A minibinder against shikimate kinase

The target was shikimate kinase from Actinomycetota, an enzyme of aromatic amino acid biosynthesis. The site combined an alanine-rich helical surface with a loop bearing exposed hydrophobic side chains and the helices flanking that loop.

Target sequence: MREIPIVIVGLMGAGKSTVGRLVAEALGRVVRDSDADLEDRYGMTAAQIAAALGAEVLHERESEVLREALGRRPPEVIGAAASTVEDARARSALKSAFVVFLDGSPALLAERMRSSAHRPHFLPDLERMLTEQRERRLPYFQEVADLTADATRVPEEIAEEVLAAFRINQKPVR

Starting binder, 70 residues with three helices: MKITREELRQKVLNLAEEVQKNGVTEEVDEGFKEAMRIYLEMLKNGEKFPKEVKEEIDDILDHYFSYRYS

Co-folded model of the target and the binder:
């Protein structure tokens, strides 16, 4: 079995956590989430860091915990914060992983978030914000991805696609 | 400045309503940052919120900052 981590990247709402759990379960691996890593390392949630210290500090710390997670053994399945692909150091570190980009249009992701029964729909410019984030980040998502998967598909089908592509991929250690 | 737990709850709800009506503005953003500071200080000082109130505040603050600063 290939001994490299699997990293799931994509915008908020793309289903990284759900797909990551399914892939990890199928491989008998630990699933890791950057938000939990931030709390463990800094004693603060992502929201708390953003509120107190701003986006730049948040994004730097998100990159740091991803780069640390990539070195853990046995290798894990990692849901990466969406911002990390903007950091060249994170992109370089991702070359040693099998990277999945969960791709969904801003309109679809915004609609998915607005239709959720568990969360308030109080951000009226959500689609615009996701559009701006996608425009900034899409070239980087495409640069790092070994597999691009359609985020609108049923999560179990996405996980099967990831597993099939992972088992075929013979990524060299860089 | 000290406010009550119910005053904090109302501040958070008012900010969520304001962002829905008027979108994200500098004033709303500063309001959310202030609400978070006050909330964290209350938790650090051992103040206890009813479970459903805490979940409501956590959900709104996490939702705002996760989307705004993601």
């Amino acid at each position: 079995m290939r001994e490299i981590p699997i990293v799931i990247v994509g915008l908020m709402g793309a289903g990284k956590s759900t797909v990551g759990r399914l892939v990890a379960e199928a491989l008998g691996r630990v699933v890791r989430d950057s938000d939990a890593d931030l709390e463990d390392r800094y004693g603060m949630t992502a929201a708390q860091i953003a509120a107190a210290l701003g986006a730049e500090v948040l994004h730097e710390r998100e990159s740091e915990v991803l780069r640390e997670a990539l070195g853990r053994r046995p290798p894990e399945v990692i849901g990466a914060a969406a911002s990390t692909v903007e950091d060249a150091r994170a992109r370089s570190a991702l070359k040693s992983a099998f990277v999945v980009f969960l791709d969904g249009s801003p309109a679809l992701l915004a609609e998915r978030m607005r239709s959720s029964a568990h969360r308030p729909h109080f951000l009226p410019d959500l689609e615009r914000m996701l559009t701006e984030q996608r425009e900034r980040r899409l070239p980087y998502f495409q640069e790092v991805a070994d597999l691009t998967a359609d985020a609108t598909r049923v999560p179990e089908e996405i996980a099967e696609e990831v597993l099939a592509a992972f088992r075929i991929n013979q990524k060299p250690v860089r | 400045m000290k406010i009550t737990r119910e005053e904090l709850r109302q501040k958070v709800l008012n900010l969520a309503e304001e962002v829905q009506k008027n979108g994200v503005t500098e004033e709303v953003d500063e309001g959310f940052k202030e609400a978070m500071r006050i909330y964290l200080e209350m938790l650090k000082n051992g103040e206890k919120f009813p479970k459903e109130v805490k979940e409501e505040i956590d959900d709104i603050l996490d939702h705002y900052f996760s989307y705004r600063y993601s």

All structures and binding effects described here were predicted by computation, and none was measured at the bench. Each trial was made on the best design so far. Mutated positions always belonged to the binder, and the residues they touched to the target.

1. G23L replaced a loop glycine that grazed the target's Pro124. The mutation was computed to be neutral and was not kept. Leucine found no steady partner, and the binder shifted, gaining contacts with the target's His118 and Arg119 while losing some with Ala47 and Ala51. These changes may have offset one another.

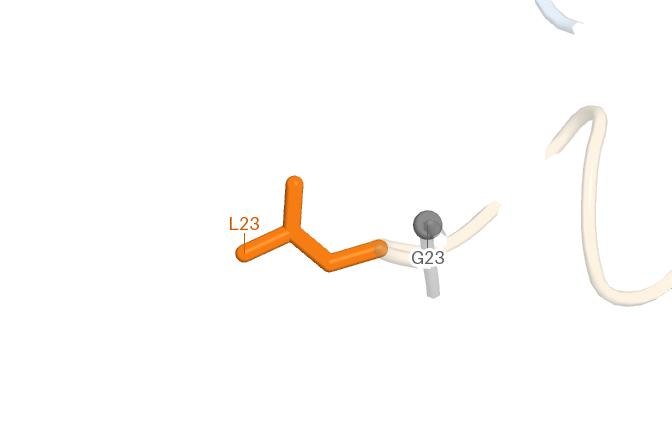
G23L, with the old binder laid onto the new pose and no target residue near enough to draw; close-ups show old side chains gray, new ones orange and target residues blue. The close-ups each come from a single predicted structure, whose polar contacts are dashed; a bond that most other predictions lack is treated as absent in the text.

2. V19K and D59S altered a valine that lay against the target's Phe122 and an aspartate that formed a salt bridge with Arg119. The pair was computed to be strongly unfavorable. Both new side chains only brushed the target, although the binder's Glu56 took over the salt bridge. Replacing a hydrophobic contact with a charged lysine was a plausible cost.

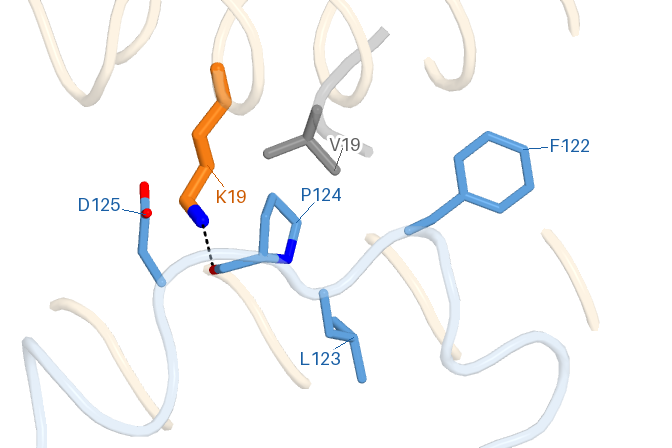
V19K with target residues Phe122, Leu123, Pro124 and Asp125.

3. H63F and Y67A changed the third helix, where histidine touched the target's Phe122 and tyrosine covered Leu123, Leu126 and Met129. Computed to be favorable, both mutations were carried forward. Phe63 reached Met113, Ala117, Phe122 and Leu123, whereas Ala67 made only glancing contacts. A phenyl ring probably suited this nonpolar patch better than a polar imidazole, though the effects of the two mutations were not separated.

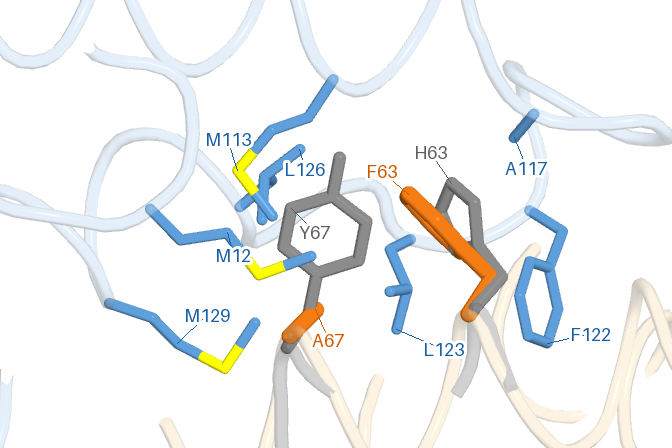
H63F and Y67A with target residues Met113, Ala117, Phe122, Leu123, Leu126 and Met129.

4. S70T added a methyl group to the terminal serine, which touched the target's Met12 and hydrogen-bonded through its backbone to Arg137. This was computed to be unfavorable. Threonine preserved the hydrogen bond but lost the Met12 contact, perhaps because its branched side chain fitted less easily.

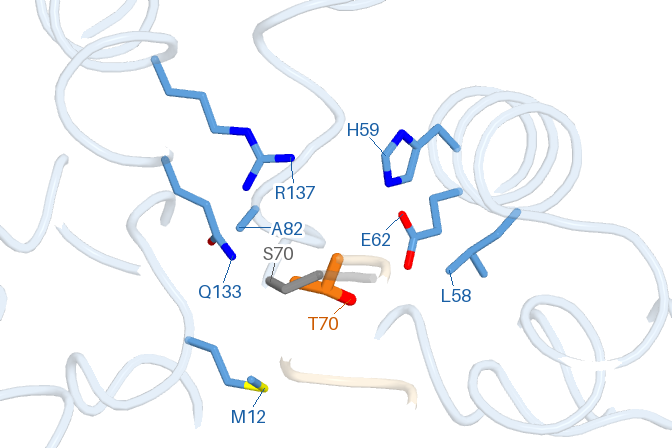
S70T with target residues including Met12, Gln133 and Arg137.

5. A16G and L40Y replaced an alanine resting on the target's Phe122 and a leucine resting on Gln48. Together they were computed to be unfavorable. Tyr40 retained Gln48, added Met44 and hydrogen-bonded to the backbone of Gly43, but Gly16 had no steady contact. The missing methyl group and glycine's tendency to loosen helices may have outweighed those additions.

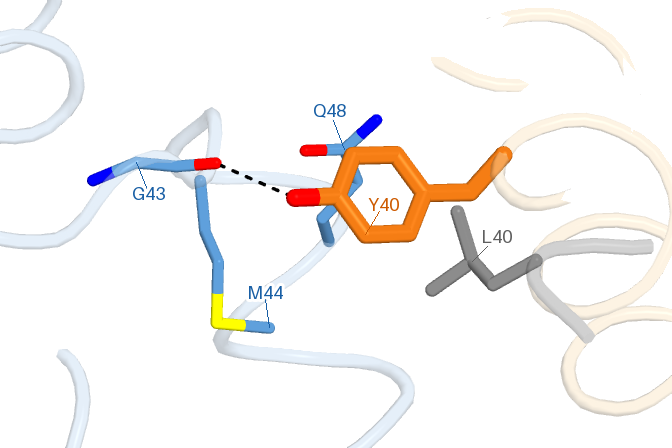
L40Y with target residues Gly43, Met44 and Gln48.

6. E17D shortened a first-helix glutamate that had no lasting contact with the target. It was computed to make little difference, and glutamate stayed. Aspartate was equally unengaged and carried the same charge, which probably explained the tolerance.

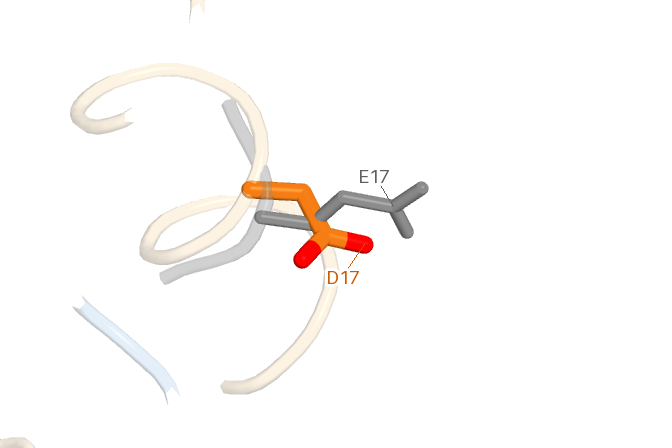
E17D, with no target residue near enough to draw.

7. S66F and S70N enlarged two serines that touched the target's Met12, the second also bonding through its backbone to Arg137. The combination was computed to be highly unfavorable. All these contacts persisted, so they did not explain the result, although crowding near Met12 was a possibility.

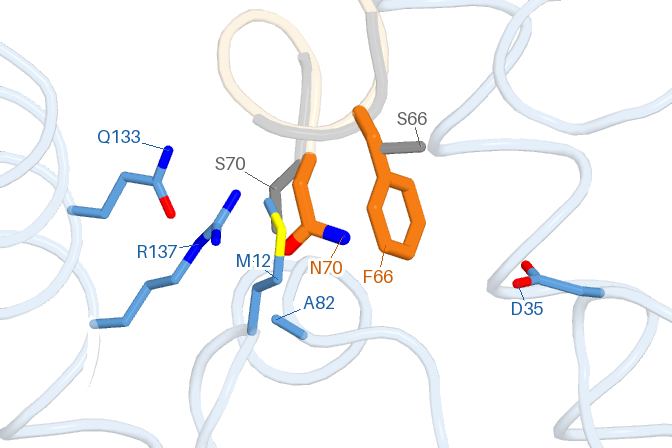
S66F and S70N with target residues Met12, Asp35, Ala82, Gln133 and Arg137.

8. Q20K and D59S replaced residues that now lay against the target's His121 and His118, respectively. The effect was computed to be neutral, and neither was retained. Lys20 met Phe122 and formed a backbone-to-backbone hydrogen bond with it, Ser59 only skimmed the loop, and other binder residues gained contacts with Pro120 and Met12. Tolerance of D59S here suggested that V19K had been the greater liability in trial 2, though Asp59 had since lost its salt bridge, making the comparison imperfect.

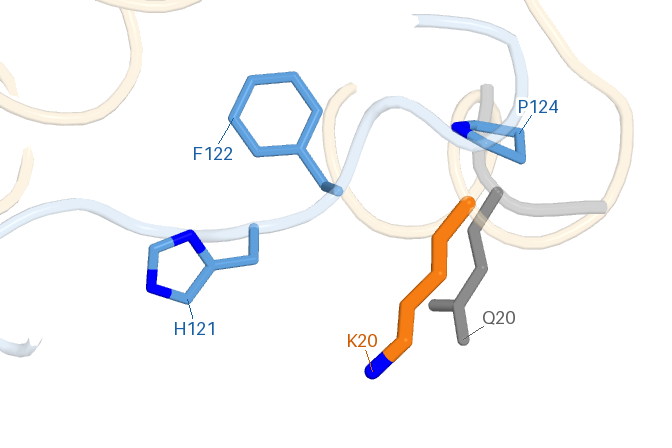
Q20K with target residues His121, Phe122 and Pro124.

9. S66Y, made alone, replaced a serine beside the target's Met12. It was computed to be unfavorable, even though tyrosine kept Met12 and also reached Ala46. Taken with trial 7, this suggested that the position had too little room for an aromatic ring.

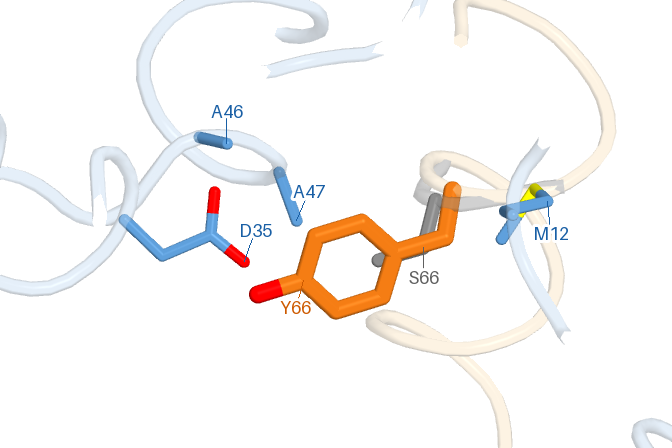
S66Y with target residues Met12, Asp35, Ala46 and Ala47.

10. V19Y and L61F enlarged a valine nestled against the target's Phe122 and Leu123 and a leucine that scarcely reached Ala47. They were computed to be strongly unfavorable. Tyr19 kept only Phe122, and Phe61 remained peripheral. The binder's Lys33, Tyr64 and Ser66 lost their respective contacts with Ala51, Phe122 and Met12, as though the added bulk had unseated it.

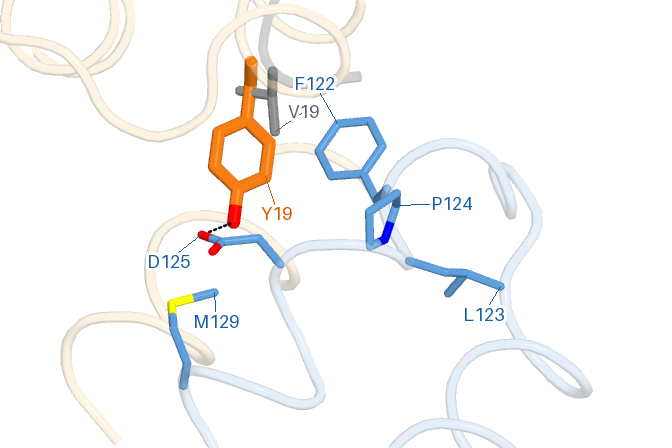
V19Y with target residues Phe122, Leu123, Pro124, Asp125 and Met129.

11. L13P and D62N changed residues in faint contact with the target's Arg119 and Ala47, respectively. The pair was computed to have little effect and was left behind. Pro13 had no steady partner, and Asn62 still grazed Ala47. Both positions probably contributed little to recognition, and proline's usual cost in a helix was not apparent.

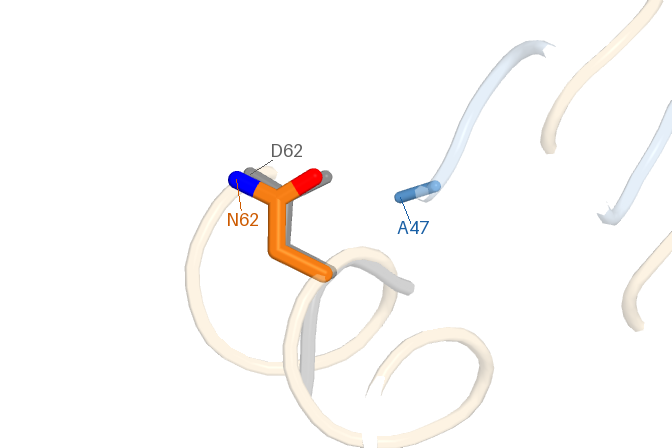
D62N with target residue Ala47.

12. Q20E and F65L replaced a glutamine touching the target's His121 and a phenylalanine spanning Ala47, Ala50 and Ala51. The result was computed to be favorable and became the best design so far. Glu20 kept His121 and added both packing and a backbone-to-backbone hydrogen bond with Phe122. Leu65 touched only Ala47, but the binder's Arg37 now bonded to the backbone of Ala51 and met Ala52, while its Arg68 reached Met129. The smaller leucine may have let the helices settle against the target, although neither mutation was tested alone.

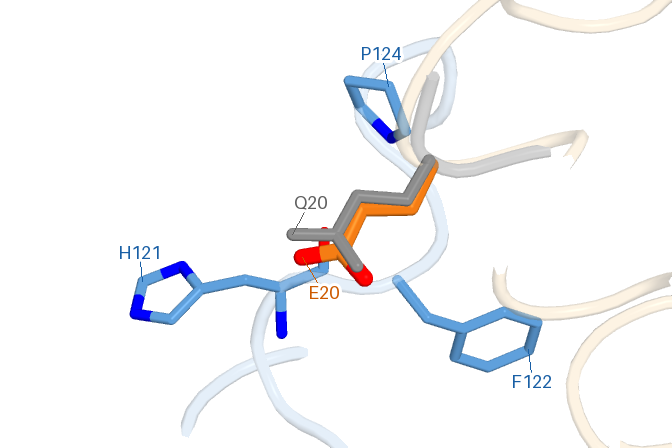
Q20E with target residues His121, Phe122 and Pro124.

13. D62W and S70W put tryptophans in place of an aspartate at the fringe of the target's Thr45 and Ala47 and the serine that engaged Met12 and Arg137. This was computed to be severely unfavorable. No reliable binding arrangement emerged, leaving no contacts to interpret. A lack of room at position 70 would have been consistent with the threonine and asparagine trials, but Trp62 could also have contributed.

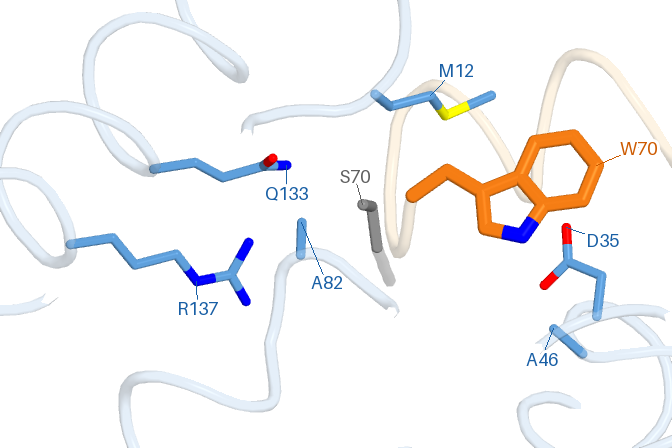
S70W, laid onto the earlier design's pose, with target residues including Met12, Gln133 and Arg137.

14. F63V and A67G trimmed the phenylalanine that lay across the target's Met113, Ala117, Phe122 and Leu123, and the alanine whose backbone now bonded to Gln133. The two were computed to be strongly unfavorable. Gly67 kept that bond, but Val63 reached only Phe122. Despite new contacts elsewhere along the target loop, the binder's Glu20 lost Phe122 and its Arg37 lost Ala52. Valine was probably too short to fill the hydrophobic patch, and glycine may have weakened the helix.

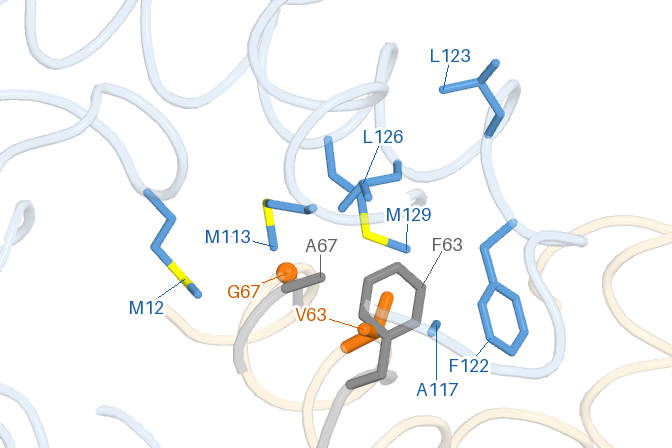
F63V and A67G with target residues including Met113, Ala117, Phe122 and Leu123.

15. V24S replaced a loop valine that leaned on the target's Asp125 and hydrogen-bonded to it through the backbone. The mutation was computed to be favorable and was kept. Serine preserved the backbone bond and added hydrogen bonds to Asp125 and Arg128, while the binder's Val19 exchanged Phe122 for Leu123. A hydroxyl probably complemented these charged neighbors better than valine's methyl groups had.

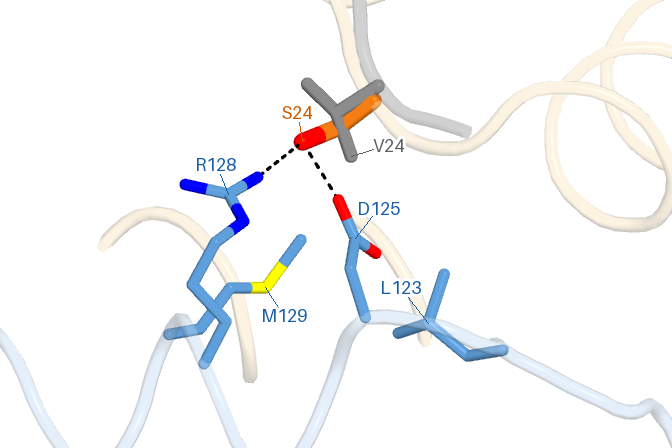
V24S with target residues Leu123, Asp125, Arg128 and Met129.

The best design overall carried Q20E, V24S, H63F, F65L and Y67A. It was computed to be far more favorable than the start, and its interface was predicted with confidence.

Final binder: MKITREELRQKVLNLAEEVEKNGSTEEVDEGFKEAMRIYLEMLKNGEKFPKEVKEEIDDILDFYLSARYS

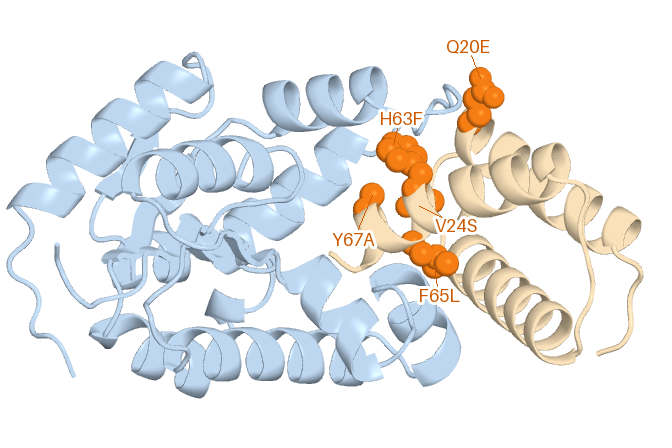
The final complex, with the target pale blue, the binder pale orange and the side chains that differ from the start as orange spheres.

Against this target, the predictions favored hydrophobic coverage around Met113, Phe122 and Leu123, supplied by a phenylalanine at binder position 63 and a compact valine at 19, with glutamate at 20 alongside Phe122. They favored a small hydrogen-bonding side chain at 24, facing the target's Asp125 and Arg128. The binder's Lys33, Met36, Arg37, Leu40, Leu65 and Tyr69 covered the alanine-rich surface, while its small Ser66, Ala67 and Ser70 approached the target's Met12, Gln133 and Arg137, bonding to the last two through backbone atoms. The predictions argued against enlarging either of those serines and, on the weaker evidence of paired mutations, against charge or bulk at 19, valine at 63, and glycine at 16 or 67.